Scientist: The binder covers a mostly helical patch on a Rap1a immunity protein domain-containing protein from an unclassified Colwellia, where nonpolar and polar side chains lie between loops.

The target sequence is: MKILIFLALLSAPFFSQATDTASDLLSDCQAVLDYTDLGQKPKMTPFTACVSYIQGVIDVSTLYSADEFKTPGTLRYCVPNESTNLQIIRVFMKYAKDNPHRLHAPRGAILVLSLQNSFPCKA

The starting minibinder, 74 residues long, is: SEEAERLFEAAYEEVKKVKGDVSREEVEDMAREIWEMVDSREEFLENFAHFLRVLEIDEKDVNEIIEEIRRRRA

The predicted pose of the binder on its target:
């Protein structure tokens, strides 16, 4: 009896964890815009979560020019070298707010879609 | 702690060299809040770099600021 209860308790919680969504990234990145646009002292946990995630996706884009990484065109986005993290955050925030029906989707997928929409790769 | 406060002052001094219009209070308060959420000096520097990127400091300058702070010993 104790063994069956213990096994049931161990198995359930670990299979229900969800991937962070576009809604979560939108909430995190709002802390950045509240600082830059409204002059509010930011909550640093969401602030740094936003910026670190955006920077990671930008860093991945640098692999698209490397010959050893033959990235399919359907996954590529072409962020200009002159773009700042803040510009990319604004691009994502506009796309997410304009597409509320996509907010439940994984944050990385929606971020990539927003970048492909604003910074498509030519040829 | 005094070691941490010297770190925050060093962070301000290095940022001011690159972006001269920053306030000491803004930078040191940010540095202090980042310090409260991290477990090491290296984790602090990683998160402080994210703050610098929001200030629209060029990536080369961000990296240089971080390296100059790292070189400063408490």
């Amino acid at each position: 009896m104790k063994i069956l209860i213990f096994l049931a308790l161990l198995s359930a919680p670990f299979f229900s964890q969800a991937t962070d969504t576009a809604s979560d990234l939108l909430s995190d990145c709002q802390a950045v815009l509240d600082y830059t646009d409204l002059g509010q002292k930011p909550k640093m946990t969401p602030f740094t979560a936003c910026v670190s995630y955006i920077q990671g996706v930008i860093d991945v884009s640098t692999l698209y020019s490397a010959d050893e990484f033959k990235t399919p065109g359907t996954l590529r986005y072409c962020v200009p070298n002159e773009s700042t993290n803040l510009q990319i955050i604004r691009v994502f925030m506009k796309y997410a707010k304009d597409n509320p029906h996509r907010l439940h989707a994984p944050r990385g997928a929606i971020l990539v879609l927003s970048l492909q929409n604003s910074f498509p790769c030519k040829a | 702690s005094e070691e941490a406060e010297r770190l925050f002052e060093a962070a301000y001094e290095e940022v001011k060299k690159v972006k001269g219009d920053v306030s000491r209070e803004e930078v040191e308060d940010m540095a202090r809040e980042i310090w409260e959420m991290v477990d090491s000096r290296e984790e602090f520097l990683e998160n402080f770099a994210h703050f610098l990127r929001v200030l629209e400091i060029d990536e080369k300058d961000v990296n240089e600021i971080i390296e100059e702070i790292r070189r400063r010993r408490a």

How do they meet?

Colleague: The binder's second helix lies against target Y35 and the stretch from K41 to T45. Its third helix covers target F47, T48, V51 and their neighbours, and the following loop reaches target T84. Every structure and binding effect here is a computer prediction, with nothing measured.

Scientist: What does the swap H50N do in the binder's third helix?

Colleague: That candidate is level with the start by the score. Histidine rests against target V51 and S52, while asparagine keeps the V51 contact and hydrogen-bonds to S52. The new bond brings no evident advantage, so the start remains the incumbent, our best design so far.

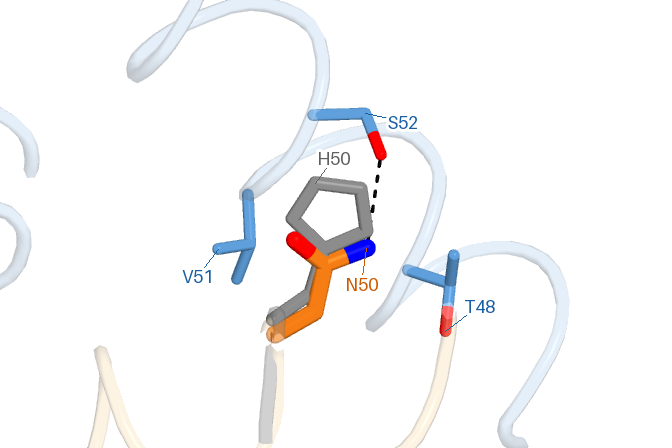
H50N near target T48, V51 and S52, with the old side chain gray, the new one orange and target residues blue. Each close-up shows one of several predicted models, with close polar atoms joined by dashes; the text follows the consensus of the predictions, so the two can differ.

Scientist: What about E26V+E33I in the second helix?

Colleague: It is far inferior by the score. Binder E26 normally hydrogen-bonds to target Y35, and E33 forms a salt bridge with target K41. Neither nonpolar replacement can do that, and the candidate cannot be placed reliably on the target. Either swap could be responsible.

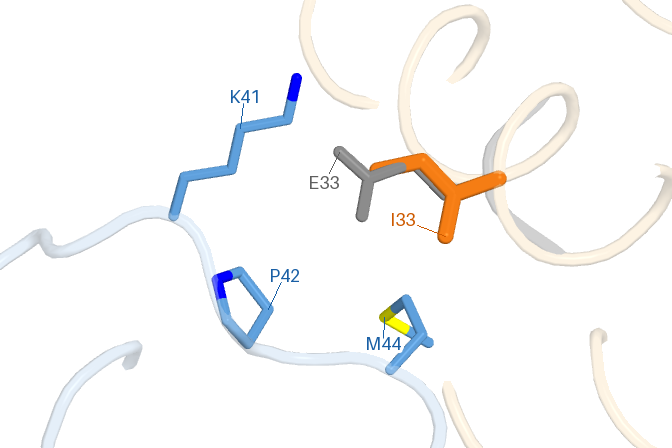
E33I overlaid on the earlier pose, with target K41, P42 and M44.

Scientist: And F51Y, in the third helix?

Colleague: The score is essentially unchanged. Both rings lie against target Y35 and F47. Tyrosine's hydroxyl adds a hydrogen bond to Y35, perhaps only repaying the cost of leaving water. Phenylalanine stays.

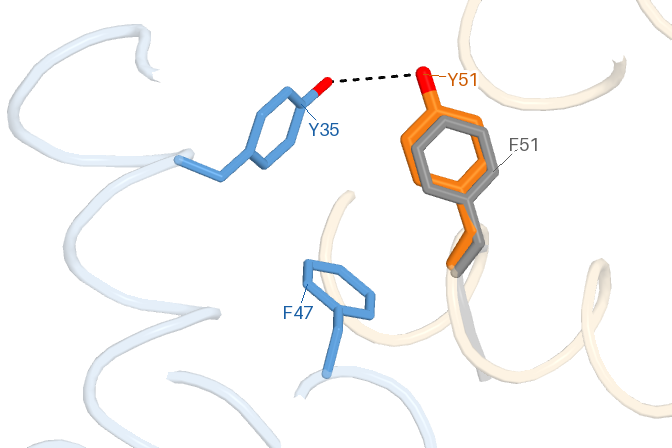
F51Y beside target Y35 and F47.

Scientist: How does V54I fare, further along that helix?

Colleague: It roughly ties with the incumbent. Valine and isoleucine both touch target V32, Y35, F47 and V51. This hydrophobic patch seems to accept an extra carbon without rewarding it, and valine is kept.

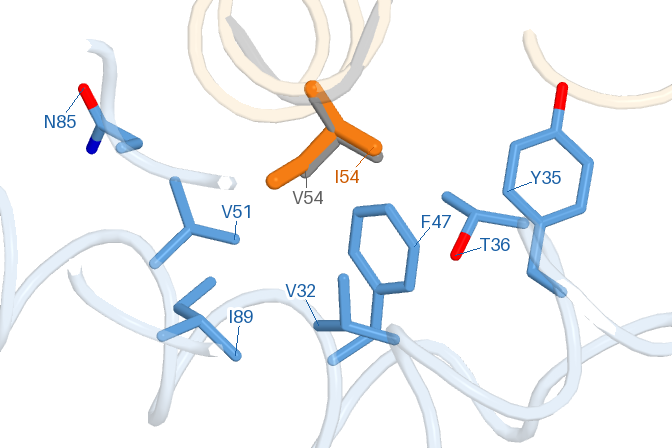
V54I among target V32, Y35, F47 and V51.

Scientist: What happens with E33Y+H50N?

Colleague: This candidate is superior by the score and becomes the incumbent. Binder Y33 gives up the salt bridge but spreads across target K41, P42 and M44, hydrogen-bonding to the backbone of P42. Binder N50 again bonds to target S52. Since H50N alone changes little, the tyrosine probably supplies the gain, its ring covering nonpolar surface while its hydroxyl finds a partner.

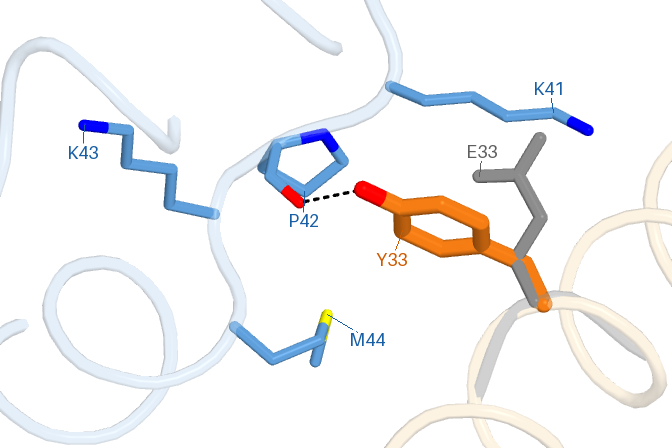
E33Y with target K41, P42, K43 and M44, the old binder overlaid on the new pose.

Scientist: Suppose we add M30Q+E56D, in the second helix and the loop after the third.

Colleague: The result is far inferior by the score, with no dependable binding arrangement. In the incumbent, M30 touches target P42 and M44, and E56 reaches target T84 and L86. Glutamine is more polar than methionine and aspartate is shorter than glutamate, so either could disturb the fit.

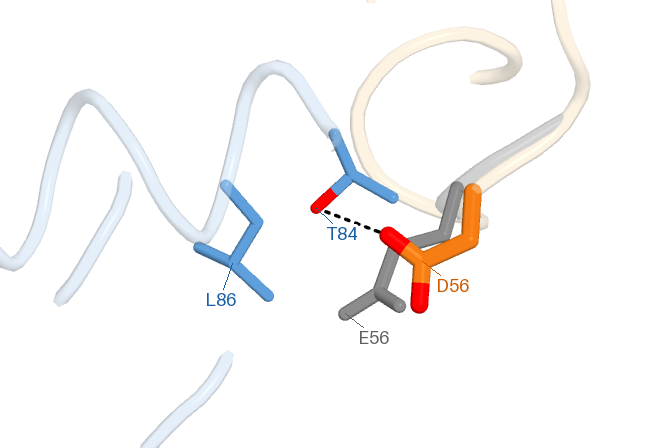
E56D near target T84 and L86.

Scientist: What does I34L do in the second helix?

Colleague: By the score, it is inferior. Both isomers touch target M44, and binder V54 even gains a contact with target Y35. The contacts don't explain the decline, and isoleucine stays.

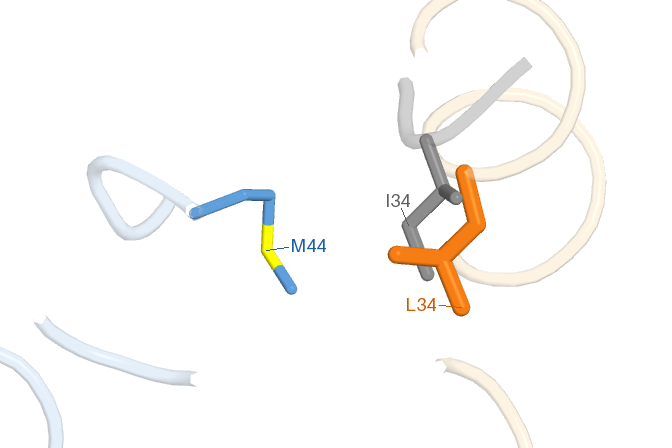
I34L beside target M44.

Scientist: How about S23T+M30A?

Colleague: That pair is inferior by a wide margin, and its placement is uncertain. Binder S23, in a loop, has no consistent target contact, whereas alanine removes most of the side chain that meets target P42 and M44. That makes M30A the likelier cause, though it isn't tested alone.

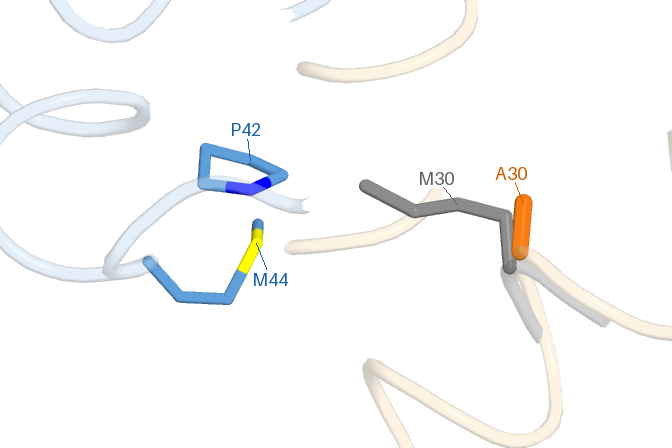
M30A overlaid on the earlier pose, with target P42 and M44.

Scientist: And M37D, late in the second helix?

Colleague: It is superior by the score, so it joins E33Y+H50N in the incumbent. Methionine rests on target M44, which aspartate only grazes, while binder N50 gains a contact with target T48. A charged group may suit this edge of the interface, but the contacts offer no clear explanation.

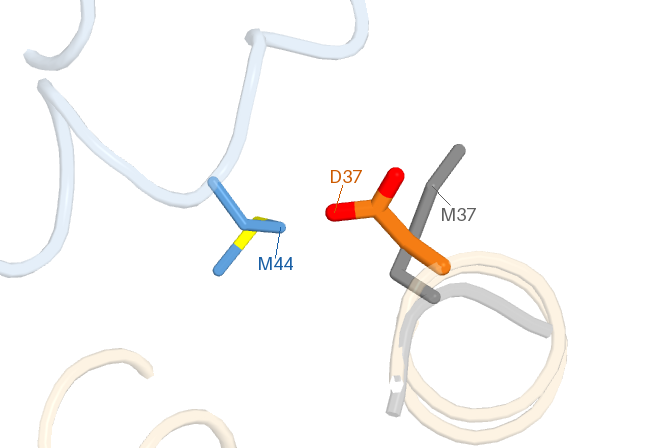
M37D beside target M44.

Scientist: Where does E26Y+E56Y land?

Colleague: It comes out far inferior by the score. Binder Y26 trades glutamate's hydrogen bond to target Y35 for one involving the backbone, and leans on target Y35 and T36. Binder Y56 loses glutamate's hold on target T84. The whole binder shifts, and its Y33 loses the bond to target P42 and the contact with M44. New contacts apparently fail to make up for those displaced.

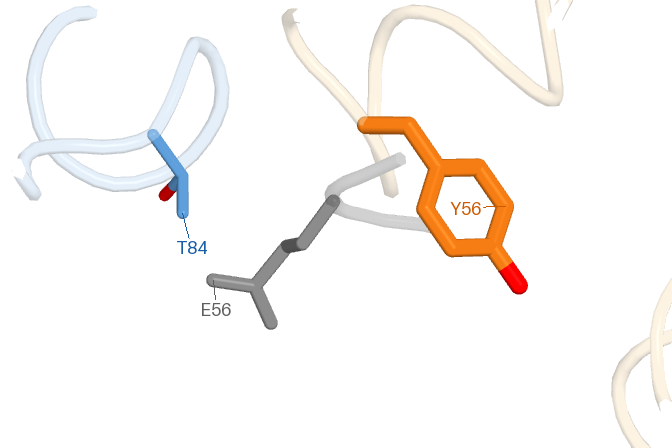
E56Y near target T84.

Scientist: What about E26L by itself?

Colleague: The score marks it as far inferior, and no trustworthy pose emerges. Leucine's side chain cannot replace glutamate's hydrogen bond to target Y35. This single swap suggests that the polar group matters, which may also account for some of the E26V+E33I result.

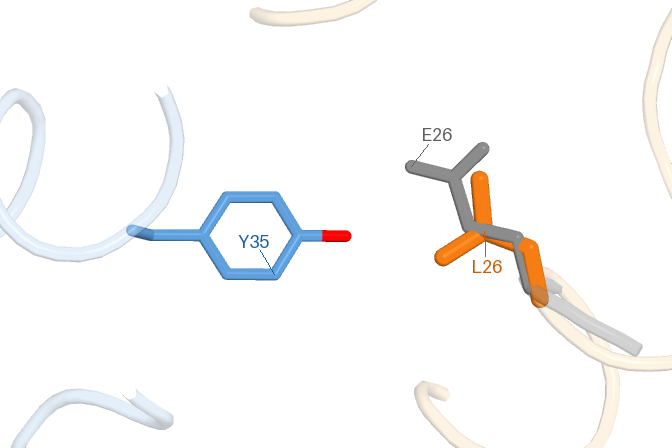
E26L overlaid on the earlier pose, with target Y35.

Scientist: How does Y33S+F51Y compare?

Colleague: It is far inferior to the incumbent. Serine hydrogen-bonds to target K41 but gives up the ring's coverage of K41, P42 and M44, along with the backbone bond. Binder position 51 touches target Y35 either way. Given that F51Y is neutral in the starting design, losing Y33 is the probable cause.

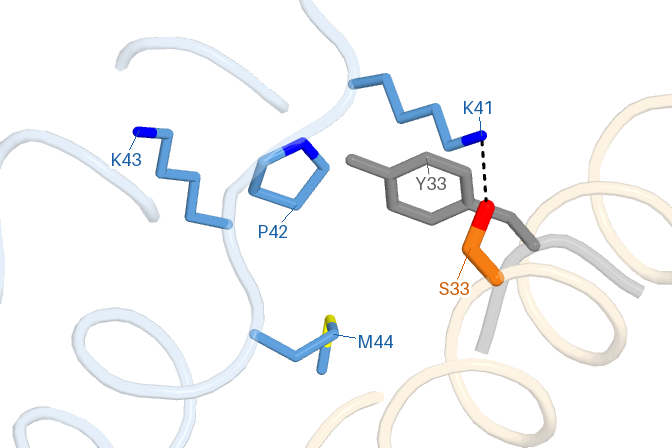
Y33S with target K41, P42, K43 and M44.

Scientist: What comes of N50L?

Colleague: An inferior candidate, by the score. Leucine touches target T48, V51 and S52 but lacks asparagine's hydrogen bond to S52, and binder M30 and N47 lose contact with target M44. Histidine does about as well as asparagine without that bond, so the preference may be for polarity more generally.

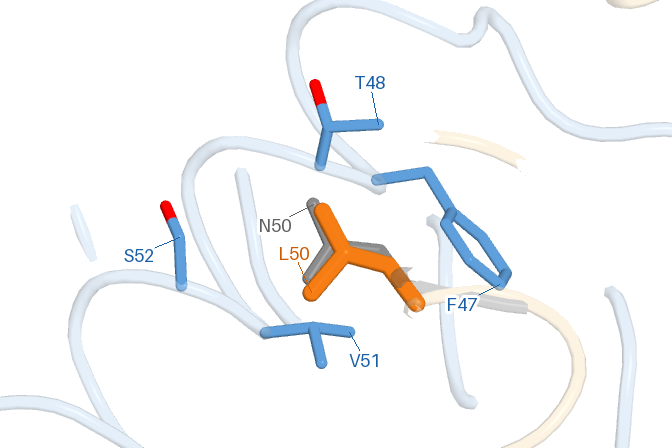
N50L among target F47, T48, V51 and S52.

Scientist: And N47S, in the third helix?

Colleague: Serine is inferior by the score. It preserves asparagine's hydrogen bond to target T48 but no longer touches target M44, and binder E59 loses its contact with target Q55. Reach seems to matter here as well as hydrogen bonding.

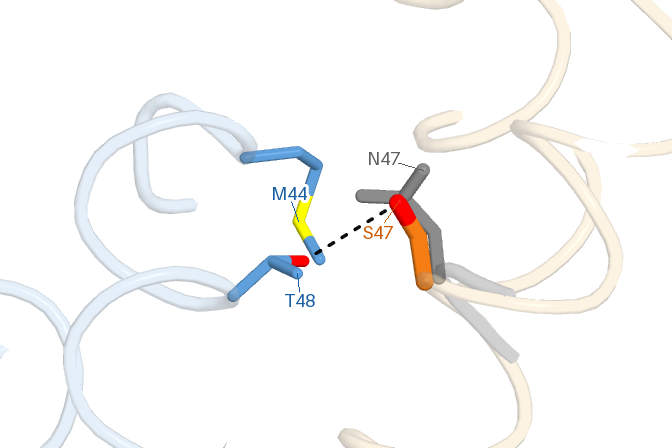
N47S beside target M44 and T48.

Scientist: What does N50R+F51Q give?

Colleague: A far inferior score, and no convincing placement. Long, charged arginine replaces the compact amide fitted against target T48, V51 and S52, while glutamine removes the ring that meets target Y35. Their effects can't be separated.

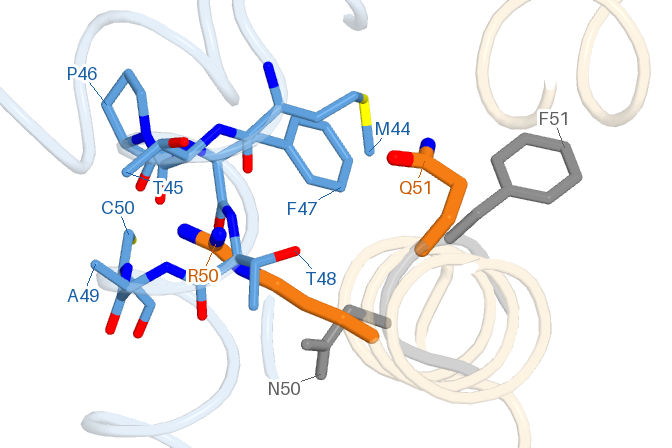
N50R+F51Q overlaid on the earlier pose, with target residues M44 through C50.

Scientist: How does N47H fare?

Colleague: It is far superior by the score and is carried into the incumbent. Histidine keeps asparagine's contact with target M44 and its hydrogen bond to target T48, and also lies against T48. Binder E46 now touches that threonine too, while binder M30 exchanges target P42 and M44 for Y35. A polar ring plausibly helps by adding surface without sacrificing the bond.

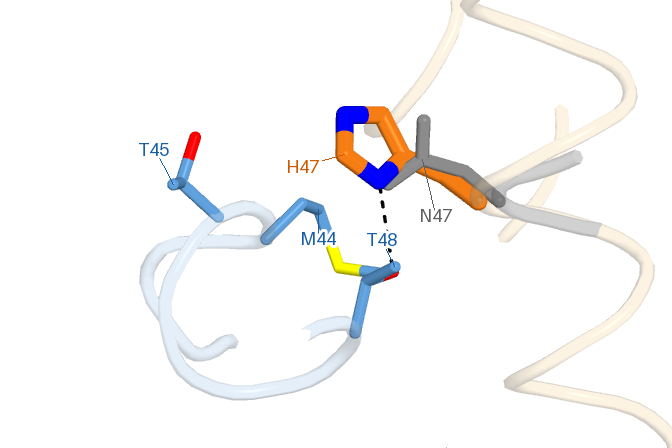
N47H with target M44, T45 and T48.

Scientist: What about E56W in the loop?

Colleague: Tryptophan proves inferior by the score. It retains glutamate's contact with target T84 and adds target L86, but binder N50 loses its bond to target S52. The bulky ring may slightly unsettle the neighbouring helix.

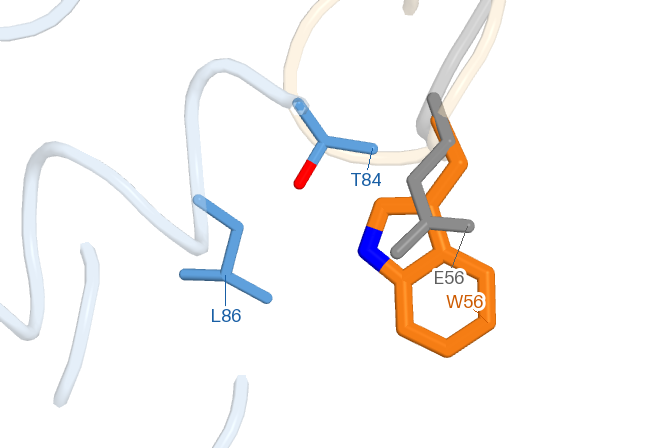
E56W near target T84 and L86.

Scientist: And N50H+F51L?

Colleague: By the score, that candidate is far inferior. Histidine touches target T48, V51 and S52 without asparagine's hydrogen bond. Leucine still meets target Y35, but binder E26 loses its bond there, and binder Y33 loses target M44. Since histidine and asparagine tie in the starting design, suspicion falls on the missing aromatic ring, although F51L isn't isolated.

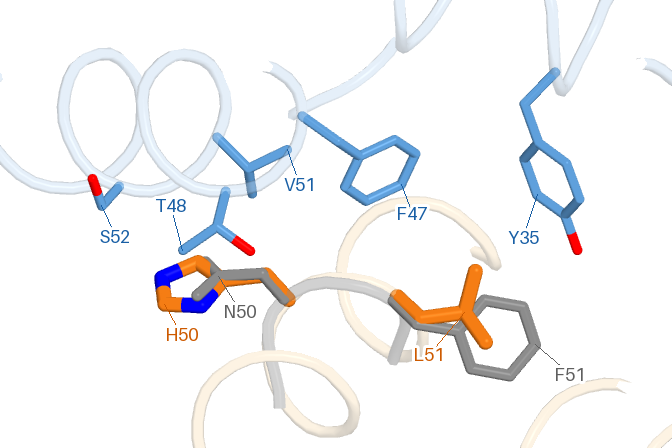
N50H+F51L with target Y35, F47, T48, V51 and S52.

Scientist: What does H47V do?

Colleague: It makes the design far inferior by the score. Valine only brushes target M44 and T48 and cannot form histidine's hydrogen bond. Binder E46 and N50 also lose contact with T48. Together with the serine result, this suggests that the position needs both reach and polarity.

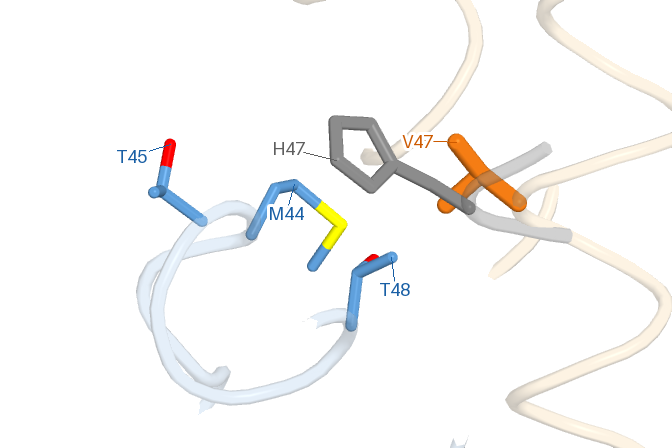
H47V with target M44, T45 and T48.

Scientist: Which design is best overall?

Colleague: The incumbent carrying E33Y+M37D+N47H+H50N. It is far superior to the start by the score, and its interface is predicted with confidence.

Its sequence is: SEEAERLFEAAYEEVKKVKGDVSREEVEDMARYIWEDVDSREEFLEHFANFLRVLEIDEKDVNEIIEEIRRRRA

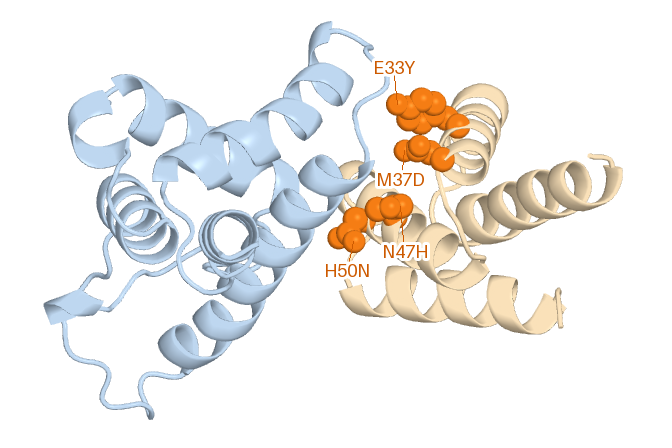
The whole final complex, with the target pale blue, the binder pale orange and side chains that differ from the start as orange spheres.

Scientist: So what does this target want from a binder?

Colleague: The predictions favor rings that both cover surface and hydrogen-bond: tyrosine at binder position 33, against target K41, P42 and M44, and histidine at 47, against target M44 and T48. Around target Y35, they favor keeping binder E26 as a hydrogen-bond partner, and probably the long nonpolar M30 and an aromatic ring at 51. Elsewhere on the binder, they support isoleucine at 34, aspartate over methionine at 37, a modestly sized polar residue at 50, valine or isoleucine on the hydrophobic patch at 54, and glutamate at 56.

They argue against aliphatic replacements at 26, 47 and 50, short side chains at 47 and probably at 30 and 33, and bulky aromatics at 56. An added contact or hydrogen bond does not by itself improve predicted binding, so each swap should also be judged by what happens to the contacts around it.